Target, an HU domain-containing protein from Bacteroidales (possibly a single domain of it): MAEKKMNFTLHQRKAVVGKLKGQMVQVALPSGRNRVSFRHFCERVAKATTFTHQEVSAVLNYAIEIAKDIVSEGDMVEFGDMGVLKPSFRSMVVPVDEKFLSTRHIVKPVIKLHPSKEYFTLNNIQYERIEPKSKKDTPTPGVQPPPSPGNPPSDPEASGEGI

Starting design, a 69-residue minibinder: SPYVDQFSKEQLKNMLRRMKALVRRLYADDPRVRKAYERKVEKVLREDESKEKMMLVLVEGLLKVLSHQ

Modelled complex:
């Protein structure tokens, strides 16, 4: 079995905080990550079953629909080994002698997915440095670092971010 | 729900029978899980429950399949 390697690129920057402040340092960034579509994921699940990928996707999406309904009511959802969906919000800080108004002082509700720490612990990960892809659109050298090869401008909002 | 509506009731019953067989095979060494799921499938089929209830039992089954690894 081939060993899995997580690819990275090295990027130079000037440290702005900490004991290395003011020095040129290098930082690894993840690179070469491919996006597996939801359809391809369902096809891989279906291979282990007697179901088609369309049947798998419908069942999974219905589970997600129910989970969304529960979260929209303000409750958390345990989604098996994937983790927990949690509704949340931010609150403005309001002095105790002022009336708290939820319509004003509670800002932007969000839904967070907290992956299961125990299930998704990554062990024995090997890393491999790769070179940036042979892009010819790099900015003029010496002005600022080139864009990370792991950050193409077409990085869409992934449906895989949903559960 | 579009995810339910795309299937006829007969298609969902077929999916339930296949899921029952799959859970029975994967959980052969855990008769509590196997029998409990089989009863849920058999009840839903016997009572000719709604498509939504059938899909909920399918969701439960798929989660058991995915967790068995």
């Amino acid at each position: 079995m081939a060993e899995k390697k997580m690819n990275f690129t090295l990027h130079q920057r000037k440290a702005v905080v900490g004991k290395l402040k003011g020095q040129m340092v290098q930082v690894a960034l993840p690179s070469g990550r491919n996006r597996v579509s939801f359809r391809h994921f369902c096809e891989r699940v279906a291979k282990a079953t007697t179901f088609t990928h369309q049947e798998v996707s419908a069942v999974l999406n219905y589970a997600i629909e129910i989970a969304k309904d529960i979260v929209s009511e303000g409750d958390m959802v345990e989604f098996g080994d994937m983790g927990v969906l949690k509704p949340s919000f931010r609150s403005m800080v309001v002095p105790v002698d002022e009336k708290f108004l939820s319509t004003r002082h509670i800002v932007k509700p969000v839904i967070k997915l907290h992956p299961s720490k125990e299930y998704f612990t990554l062990n024995n990960i090997q890393y491999e440095r790769i070179e940036p892809k042979s892009k010819k659109d790099t900015p003029t050298p010496g002005v600022q670092p080139p864009p990370s090869p792991g950050n193409p401008p077409s990085d869409p909002e992934a449906s895989g971010e949903g559960i | 729900s579009p995810y339910v509506d795309q299937f006829s009731k007969e298609q969902l019953k077929n999916m339930l029978r296949r899921m029952k067989a799959l859970v029975r095979r994967l959980y052969a060494d855990d008769p509590r899980v196997r029998k409990a799921y089989e009863r849920k499938v058999e009840k839903v089929l016997r009572e000719d429950e709604s498509k939504e209830k059938m899909m909920l039992v399918l969701v439960e089954g798929l989660l058991k399949v995915l967790s068995h690894q």

The site was a largely helical surface of the target. Target Ala58, Val59, Leu60, Tyr62 and Ala63 formed a mostly nonpolar patch, on which the binder's fourth helix lay and against which its N-terminal segment packed. Next to it, a target loop containing Thr49, Thr50 and Phe51, together with the acidic Glu55, met the binder's second helix.

All structures were computed, and each outcome came from comparing modelled interfaces, so nothing here was measured. Every candidate was made by mutating the best binder so far, called the parent sequence, and was judged against it.

The first candidate, carrying F7H and R18E, was predicted to fall far short of the parent sequence in binding the target. Binder Phe7 had packed against target Glu55 and Ala58. Binder Arg18 had formed a salt bridge with Glu55, hydrogen-bonded to the backbone of target Thr50 and rested on target Phe51. A glutamate there could repel Glu55, but the candidate could not be placed reliably, so its contacts were unknown.

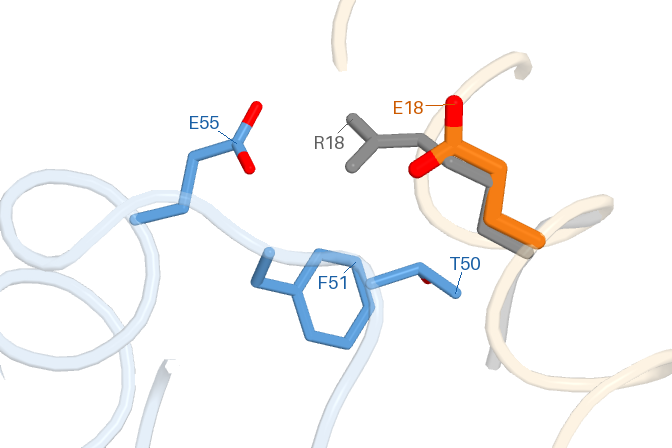
R18E beside target Thr50, Phe51 and Glu55, with the old side chain in gray, the new one in orange and target residues in blue. Here and below, any dashes link polar atoms that lie close in one sampled model; the text counts only contacts that most of the models share.

R18I and R25H, both in the second helix, strongly disfavored binding in the model. Isoleucine can supply neither the charge nor the side-chain hydrogen bonds of binder Arg18, whereas binder Arg25 had only grazed target Ala48. This made position 18 the likelier cause, although again no dependable structure emerged.

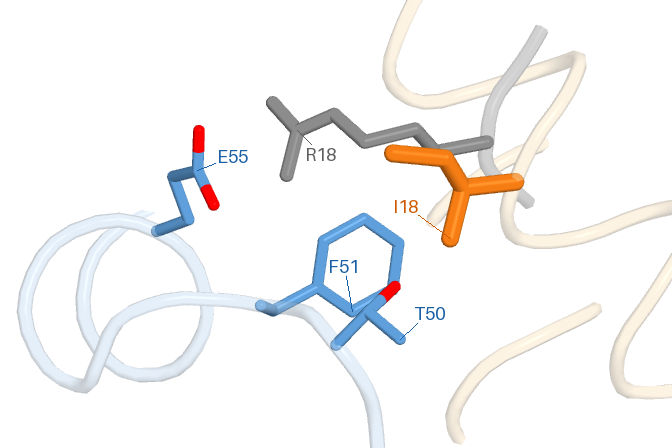
R18I with target Thr50, Phe51 and Glu55.

Y3L with F7Q was a predicted loss for binding. Binder Tyr3, in the first helix, had spread across target Ala58, Asn61, Tyr62 and Glu65, while leucine covered only Asn61 and Tyr62. Binder Gln7 scarcely reached target Ala58, and binder Met55 lost that contact. The broad aromatic rings probably covered this helical surface better than their replacements.

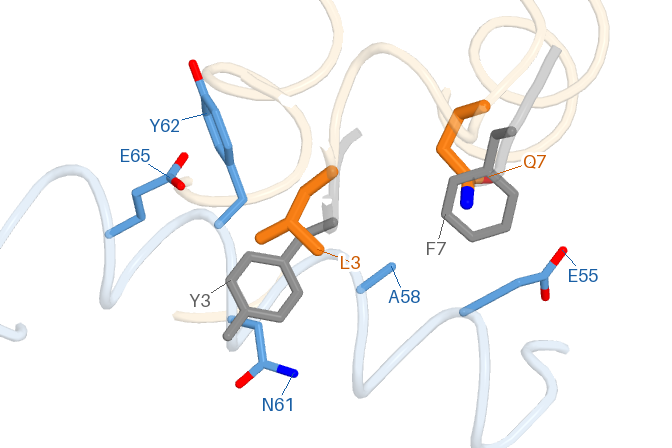
Y3L and F7Q with target Glu55, Ala58, Asn61, Tyr62 and Glu65.

With M15H and R18L, affinity was expected to decrease. Binder His15, in the second helix, kept methionine's contact with target Phe51 and hydrogen-bonded to target Glu55. Binder Leu18, however, merely packed on target Thr50, without arginine's polar bonds. Binder Met55 and Leu58 also lost packing, and the new hydrogen bond apparently could not compensate.

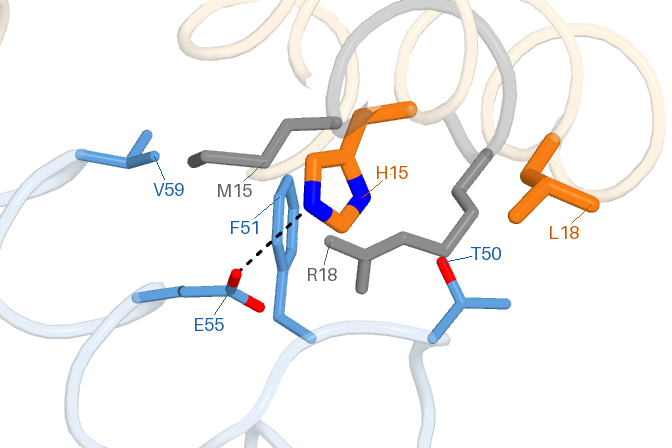
M15H and R18L with target Thr50, Phe51, Glu55 and Val59.

The candidate carrying A36E and L56D was predicted to outperform the parent sequence. In the fourth helix, binder Leu56 had packed on target Tyr62, and aspartate hydrogen-bonded to it instead. Binder Val59 gained contact with the same tyrosine, though binder Met55 lost target Ala58. Tyrosine offers a hydroxyl as well as a ring, so a carboxylate can suit it. Position 36, in the third helix, made no lasting target contact either way, which pointed to L56D without isolating it. Both mutations entered the parent sequence.

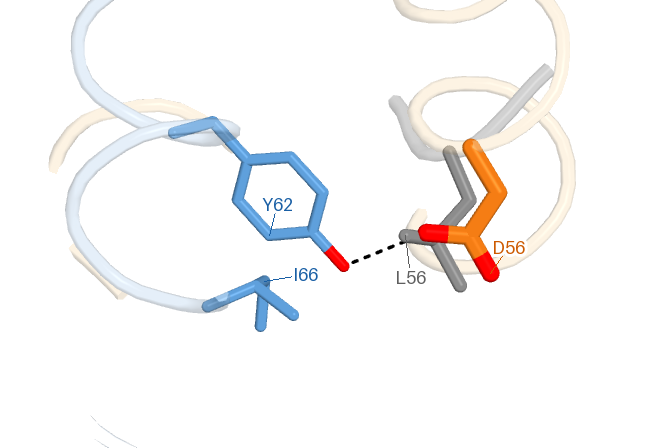
L56D with target Tyr62 and Ile66.

R18K and L22F in the second helix disfavored binding in the model. Binder Lys18 retained the salt bridge to target Glu55 and the bond to the Thr50 backbone, and binder Phe22 lay on target Thr49 as leucine had. Elsewhere, binder Leu66 gained a backbone hydrogen bond with target Asp81, but binder Met15 lost target Phe51, and binder Leu58 and Val59 lost target Val59. Preserving the charge was not enough in this pair, perhaps because the surrounding packing had shifted.

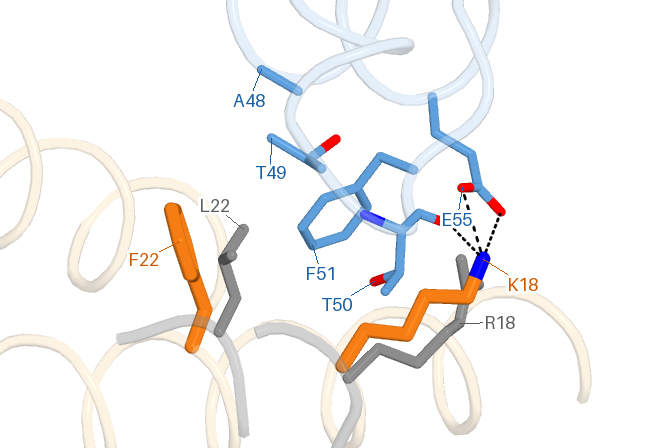
R18K and L22F with target Ala48, Thr49, Thr50, Phe51 and Glu55.

M15N with L62M was a computed loss for binding. The shorter binder Asn15 still touched target Phe51 but no longer Glu55. In the fourth helix, binder Met62 kept leucine's contacts with target Val59 and Leu60 and added Val56. Binder Tyr3 and Met55 regained target Ala58, while binder Leu58 left target Val59. These mixed changes gave no clear explanation, though asparagine may have been too polar beside the phenyl ring.

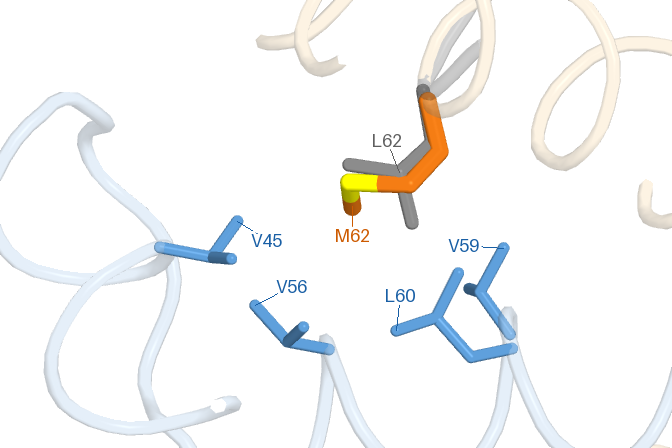
L62M with target Val45, Val56, Val59 and Leu60.

After V59I and L63I, both in the fourth helix, predicted affinity fell. Binder Ile59 touched target Val59, Tyr62 and Ala63 just as valine had, while binder Ile63 gave up leucine's faint contact with target Phe79 and Gly80. The hydrogen bonds from binder Asp56 to target Tyr62 and from binder Ser67 to target Asp81 disappeared. Small changes in shape may therefore have unsettled the helix enough to break neighboring polar contacts.

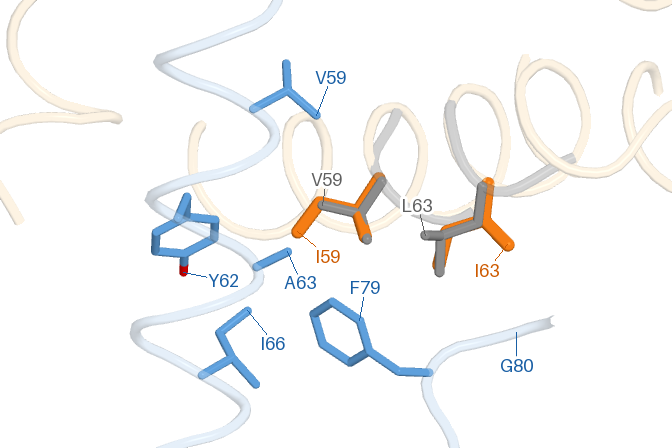
V59I and L63I with target Val59, Tyr62, Ala63, Ile66, Phe79 and Gly80.

The candidate with M15L and R18N was modelled as binding far less well than the parent sequence. Binder Leu15 reproduced methionine's packing on target Phe51 and Glu55, although binder Leu58 lost target Val59. Binder Asn18 kept only Phe51. Being short and neutral, asparagine made neither of arginine's polar bonds, which was the most plausible source of the decline.

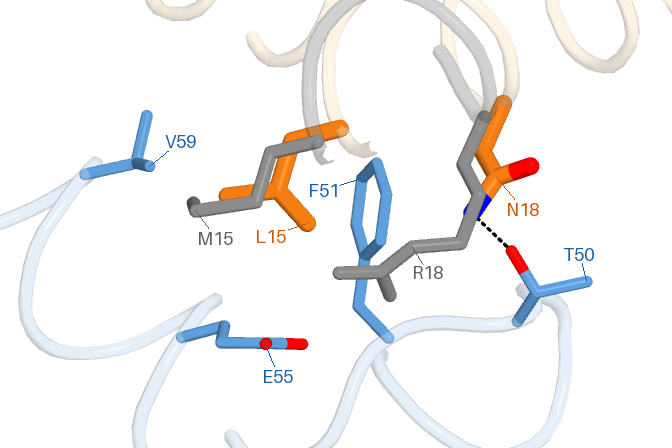
M15L and R18N with target Thr50, Phe51, Glu55 and Val59.

R18H and L22R, facing the target loop, weighed heavily against predicted binding. Histidine is shorter than arginine and mostly uncharged at neutral pH, and binder Arg22 put a charge where leucine had packed on target Thr49. Either could have been disruptive, but the modelled complex was too uncertain to show how.

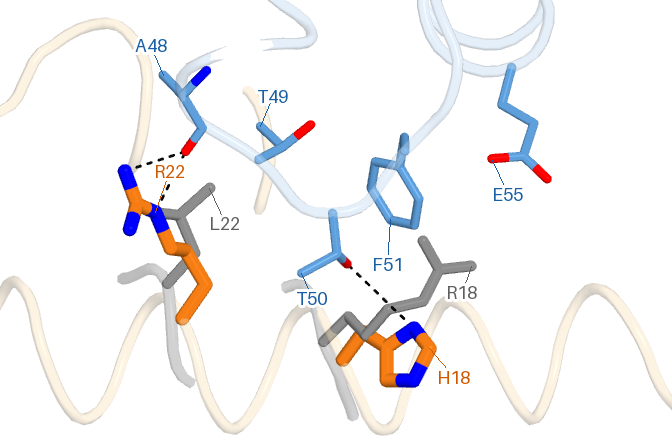
R18H and L22R with target Ala48, Thr49, Thr50, Phe51 and Glu55.

S1N with R18I was a large predicted loss. At the binder's N-terminus, asparagine preserved serine's packing on target Tyr62 and its hydrogen bond to target Glu65. Binder Ile18 touched only target Phe51, and binder Ser67 lost its bond to target Asp81. The result suggested that nonpolar contact at position 18 was a poor substitute for arginine's polar bonds.

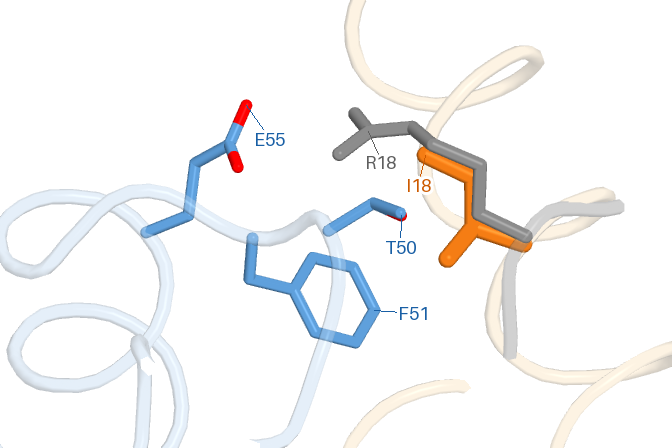
R18I with target Thr50, Phe51 and Glu55.

With R18E and E52G, affinity was expected to drop. Binder Glu18 packed on target Phe51 and hydrogen-bonded to target Thr50, but could form no salt bridge with Glu55. Binder position 52 only brushed target Tyr62 before and after, though glycine can weaken a helix. The decline was milder than with the earlier R18E candidate, but the parent sequence and the accompanying mutation both differed.

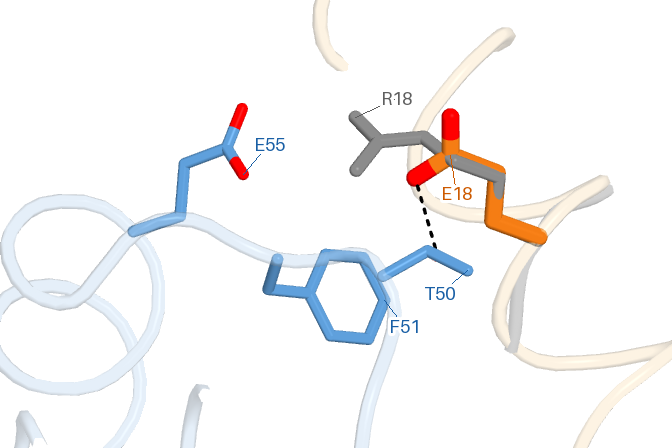
R18E with target Thr50, Phe51 and Glu55.

The candidate carrying M19S and L62F was predicted to underperform the parent sequence. Binder Met19, in the second helix, had packed on target Phe51, which serine hardly reached. Binder Phe62 gained target Phe51 and Val56 and kept Val59, but lost Leu60. A large ring from the fourth helix apparently did not make up for the packing given up at the two positions.

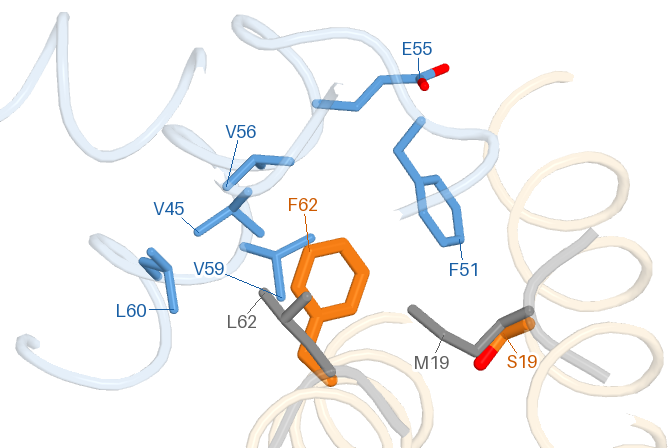
M19S and L62F with target Val45, Phe51, Glu55, Val56, Val59 and Leu60.

R32K and S67H favored binding in the model. Near the end of the fourth helix, binder Ser67 had packed against and hydrogen-bonded to target Asp81. Histidine did both and also reached target Tyr119, as suits a side chain that is both polar and aromatic. Binder Tyr3 regained target Ala58. Position 32, in the third helix, had no persistent target contact, so S67H was the likelier contributor. Both mutations were carried forward in the parent sequence.

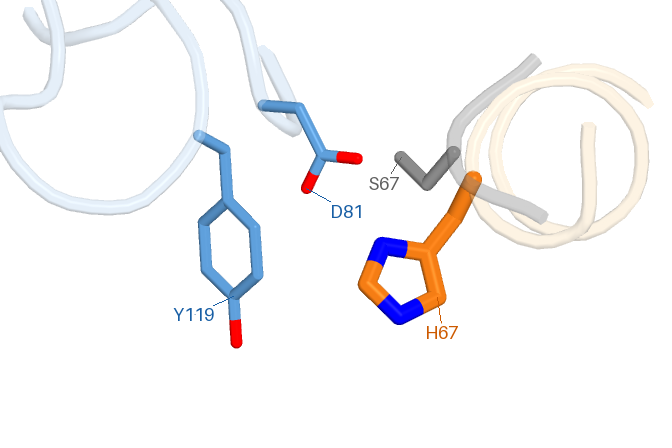
S67H with target Asp81 and Tyr119.

V4L with M55L was a computed loss for binding. Binder Val4, in the first helix, had packed on target Tyr62, but leucine only skimmed it. Binder Met55, in the fourth, had spanned target Ala58, Val59 and Tyr62, and leucine retained Tyr62 alone. Both mutations kept nonpolar character, so the difficulty was probably one of shape.

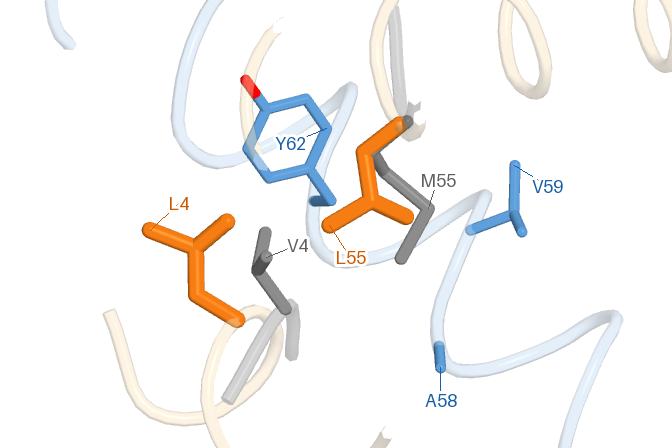
V4L and M55L with target Ala58, Val59 and Tyr62.

With R18L and L66I, predicted affinity decreased sharply. Binder Ile66, late in the fourth helix, packed on target Val45 as leucine had. Binder Leu18 kept target Phe51 but lost the bonds to Glu55 and the Thr50 backbone, again implicating the removal of arginine.

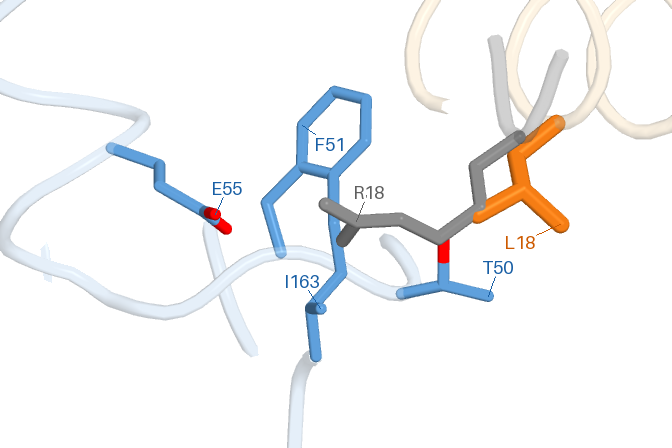
R18L with target Thr50, Phe51, Glu55 and Ile163.

The candidate bearing L22N and M55F was expected to bind less well than the parent sequence. Binder Asn22 still met target Thr49, binder Phe55 kept all of methionine's partners, and binder Leu58 gained target Phe51. The contacts did not account for this outcome.

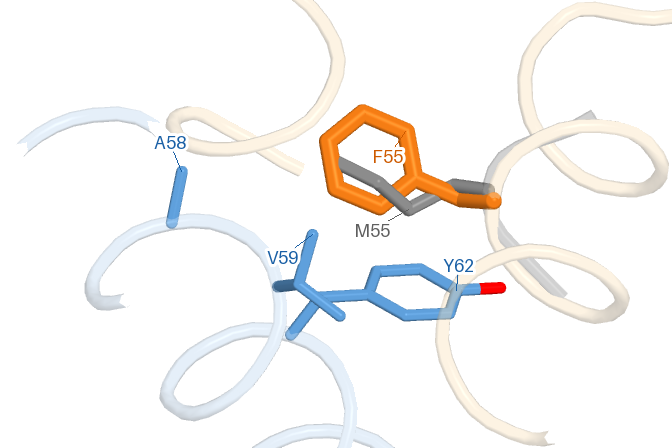
M55F with target Ala58, Val59 and Tyr62.

Y27F and H67S disfavored binding in the model. Binder position 27, in the second helix, made no steady target contact with either ring. Restoring binder Ser67 kept the hydrogen bond to target Asp81 but gave up target Tyr119. This supported a role for histidine's extra reach, although an effect of Y27F on the fold could not be excluded.

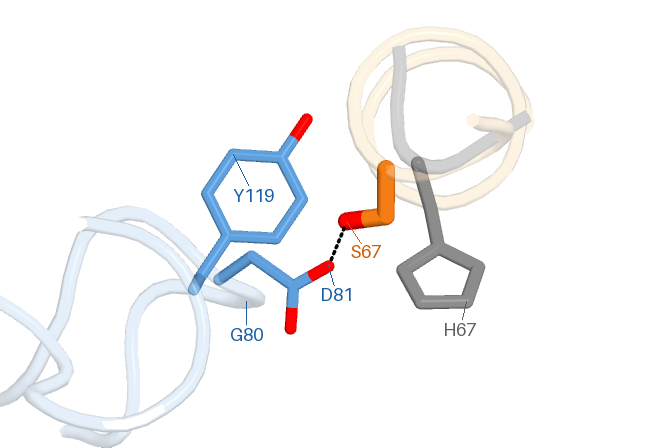
H67S with target Gly80, Asp81 and Tyr119.

F7Y with H67I was a large predicted loss. Binder Tyr7 packed on target Glu55 and Ala58 as phenylalanine had. Binder Ile67 touched target Asp81 and Tyr119 and made a backbone hydrogen bond to the latter, but lost the bond to Asp81. Leaving that carboxylate against a nonpolar side chain may have been costly, though the added hydroxyl at position 7 could also have contributed.

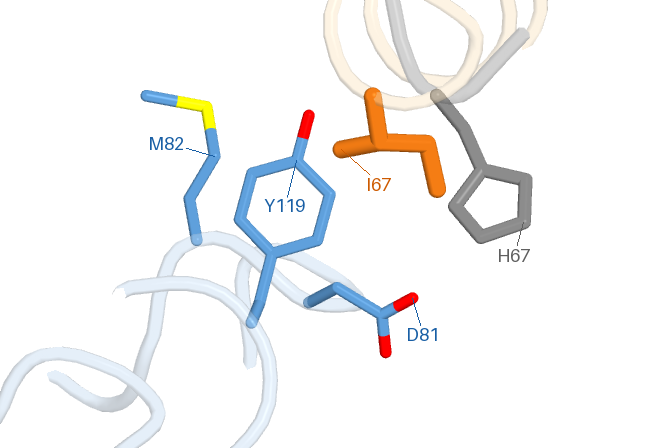
H67I with target Asp81, Met82 and Tyr119.

The best design overall carried R32K, A36E, L56D and S67H. Its interface was modelled with confidence, and it was predicted to bind far better than the starting design.

Final sequence: SPYVDQFSKEQLKNMLRRMKALVRRLYADDPKVRKEYERKVEKVLREDESKEKMMDVLVEGLLKVLHHQ

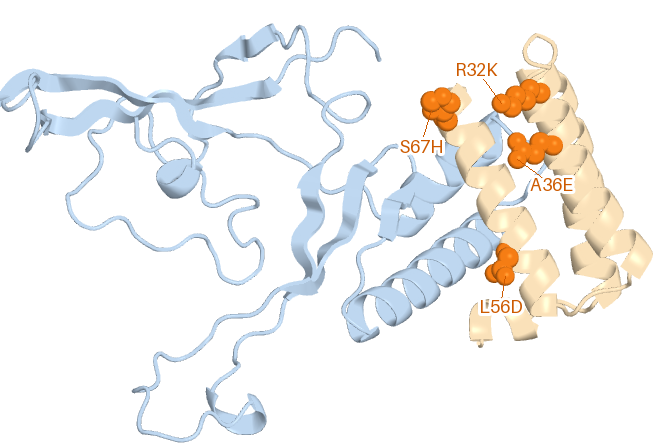
The whole final complex, with the target in pale blue, the binder in pale orange and the side chains that differ from the start as orange spheres.

Because the mutations came in pairs, the preferences at single positions remained inferences. The predictions favored a closely fitted nonpolar center, with binder Met55, Leu58, Val59, Leu62 and Leu66 covering target Val45 and the helical patch from Ala58 to Ala63. Beside it, they favored aromatic Tyr3 and Phe7 and compact Val4 on the binder's N-terminal segment, and nonpolar binder Met15, Met19 and Leu22 against target Phe51 and Thr49.

Around this center, the predictions favored specific polar partners: binder Arg18 for target Glu55 and the Thr50 backbone, binder Asp56 for target Tyr62, and binder His67 for target Asp81 and Tyr119. The clearest thing to avoid was replacing Arg18, since every candidate that did so fared worse, even the one with lysine. The predictions also argued against giving up His67, against short polar residues next to target Phe51, and against assuming that one nonpolar side chain could stand in for another of a different shape.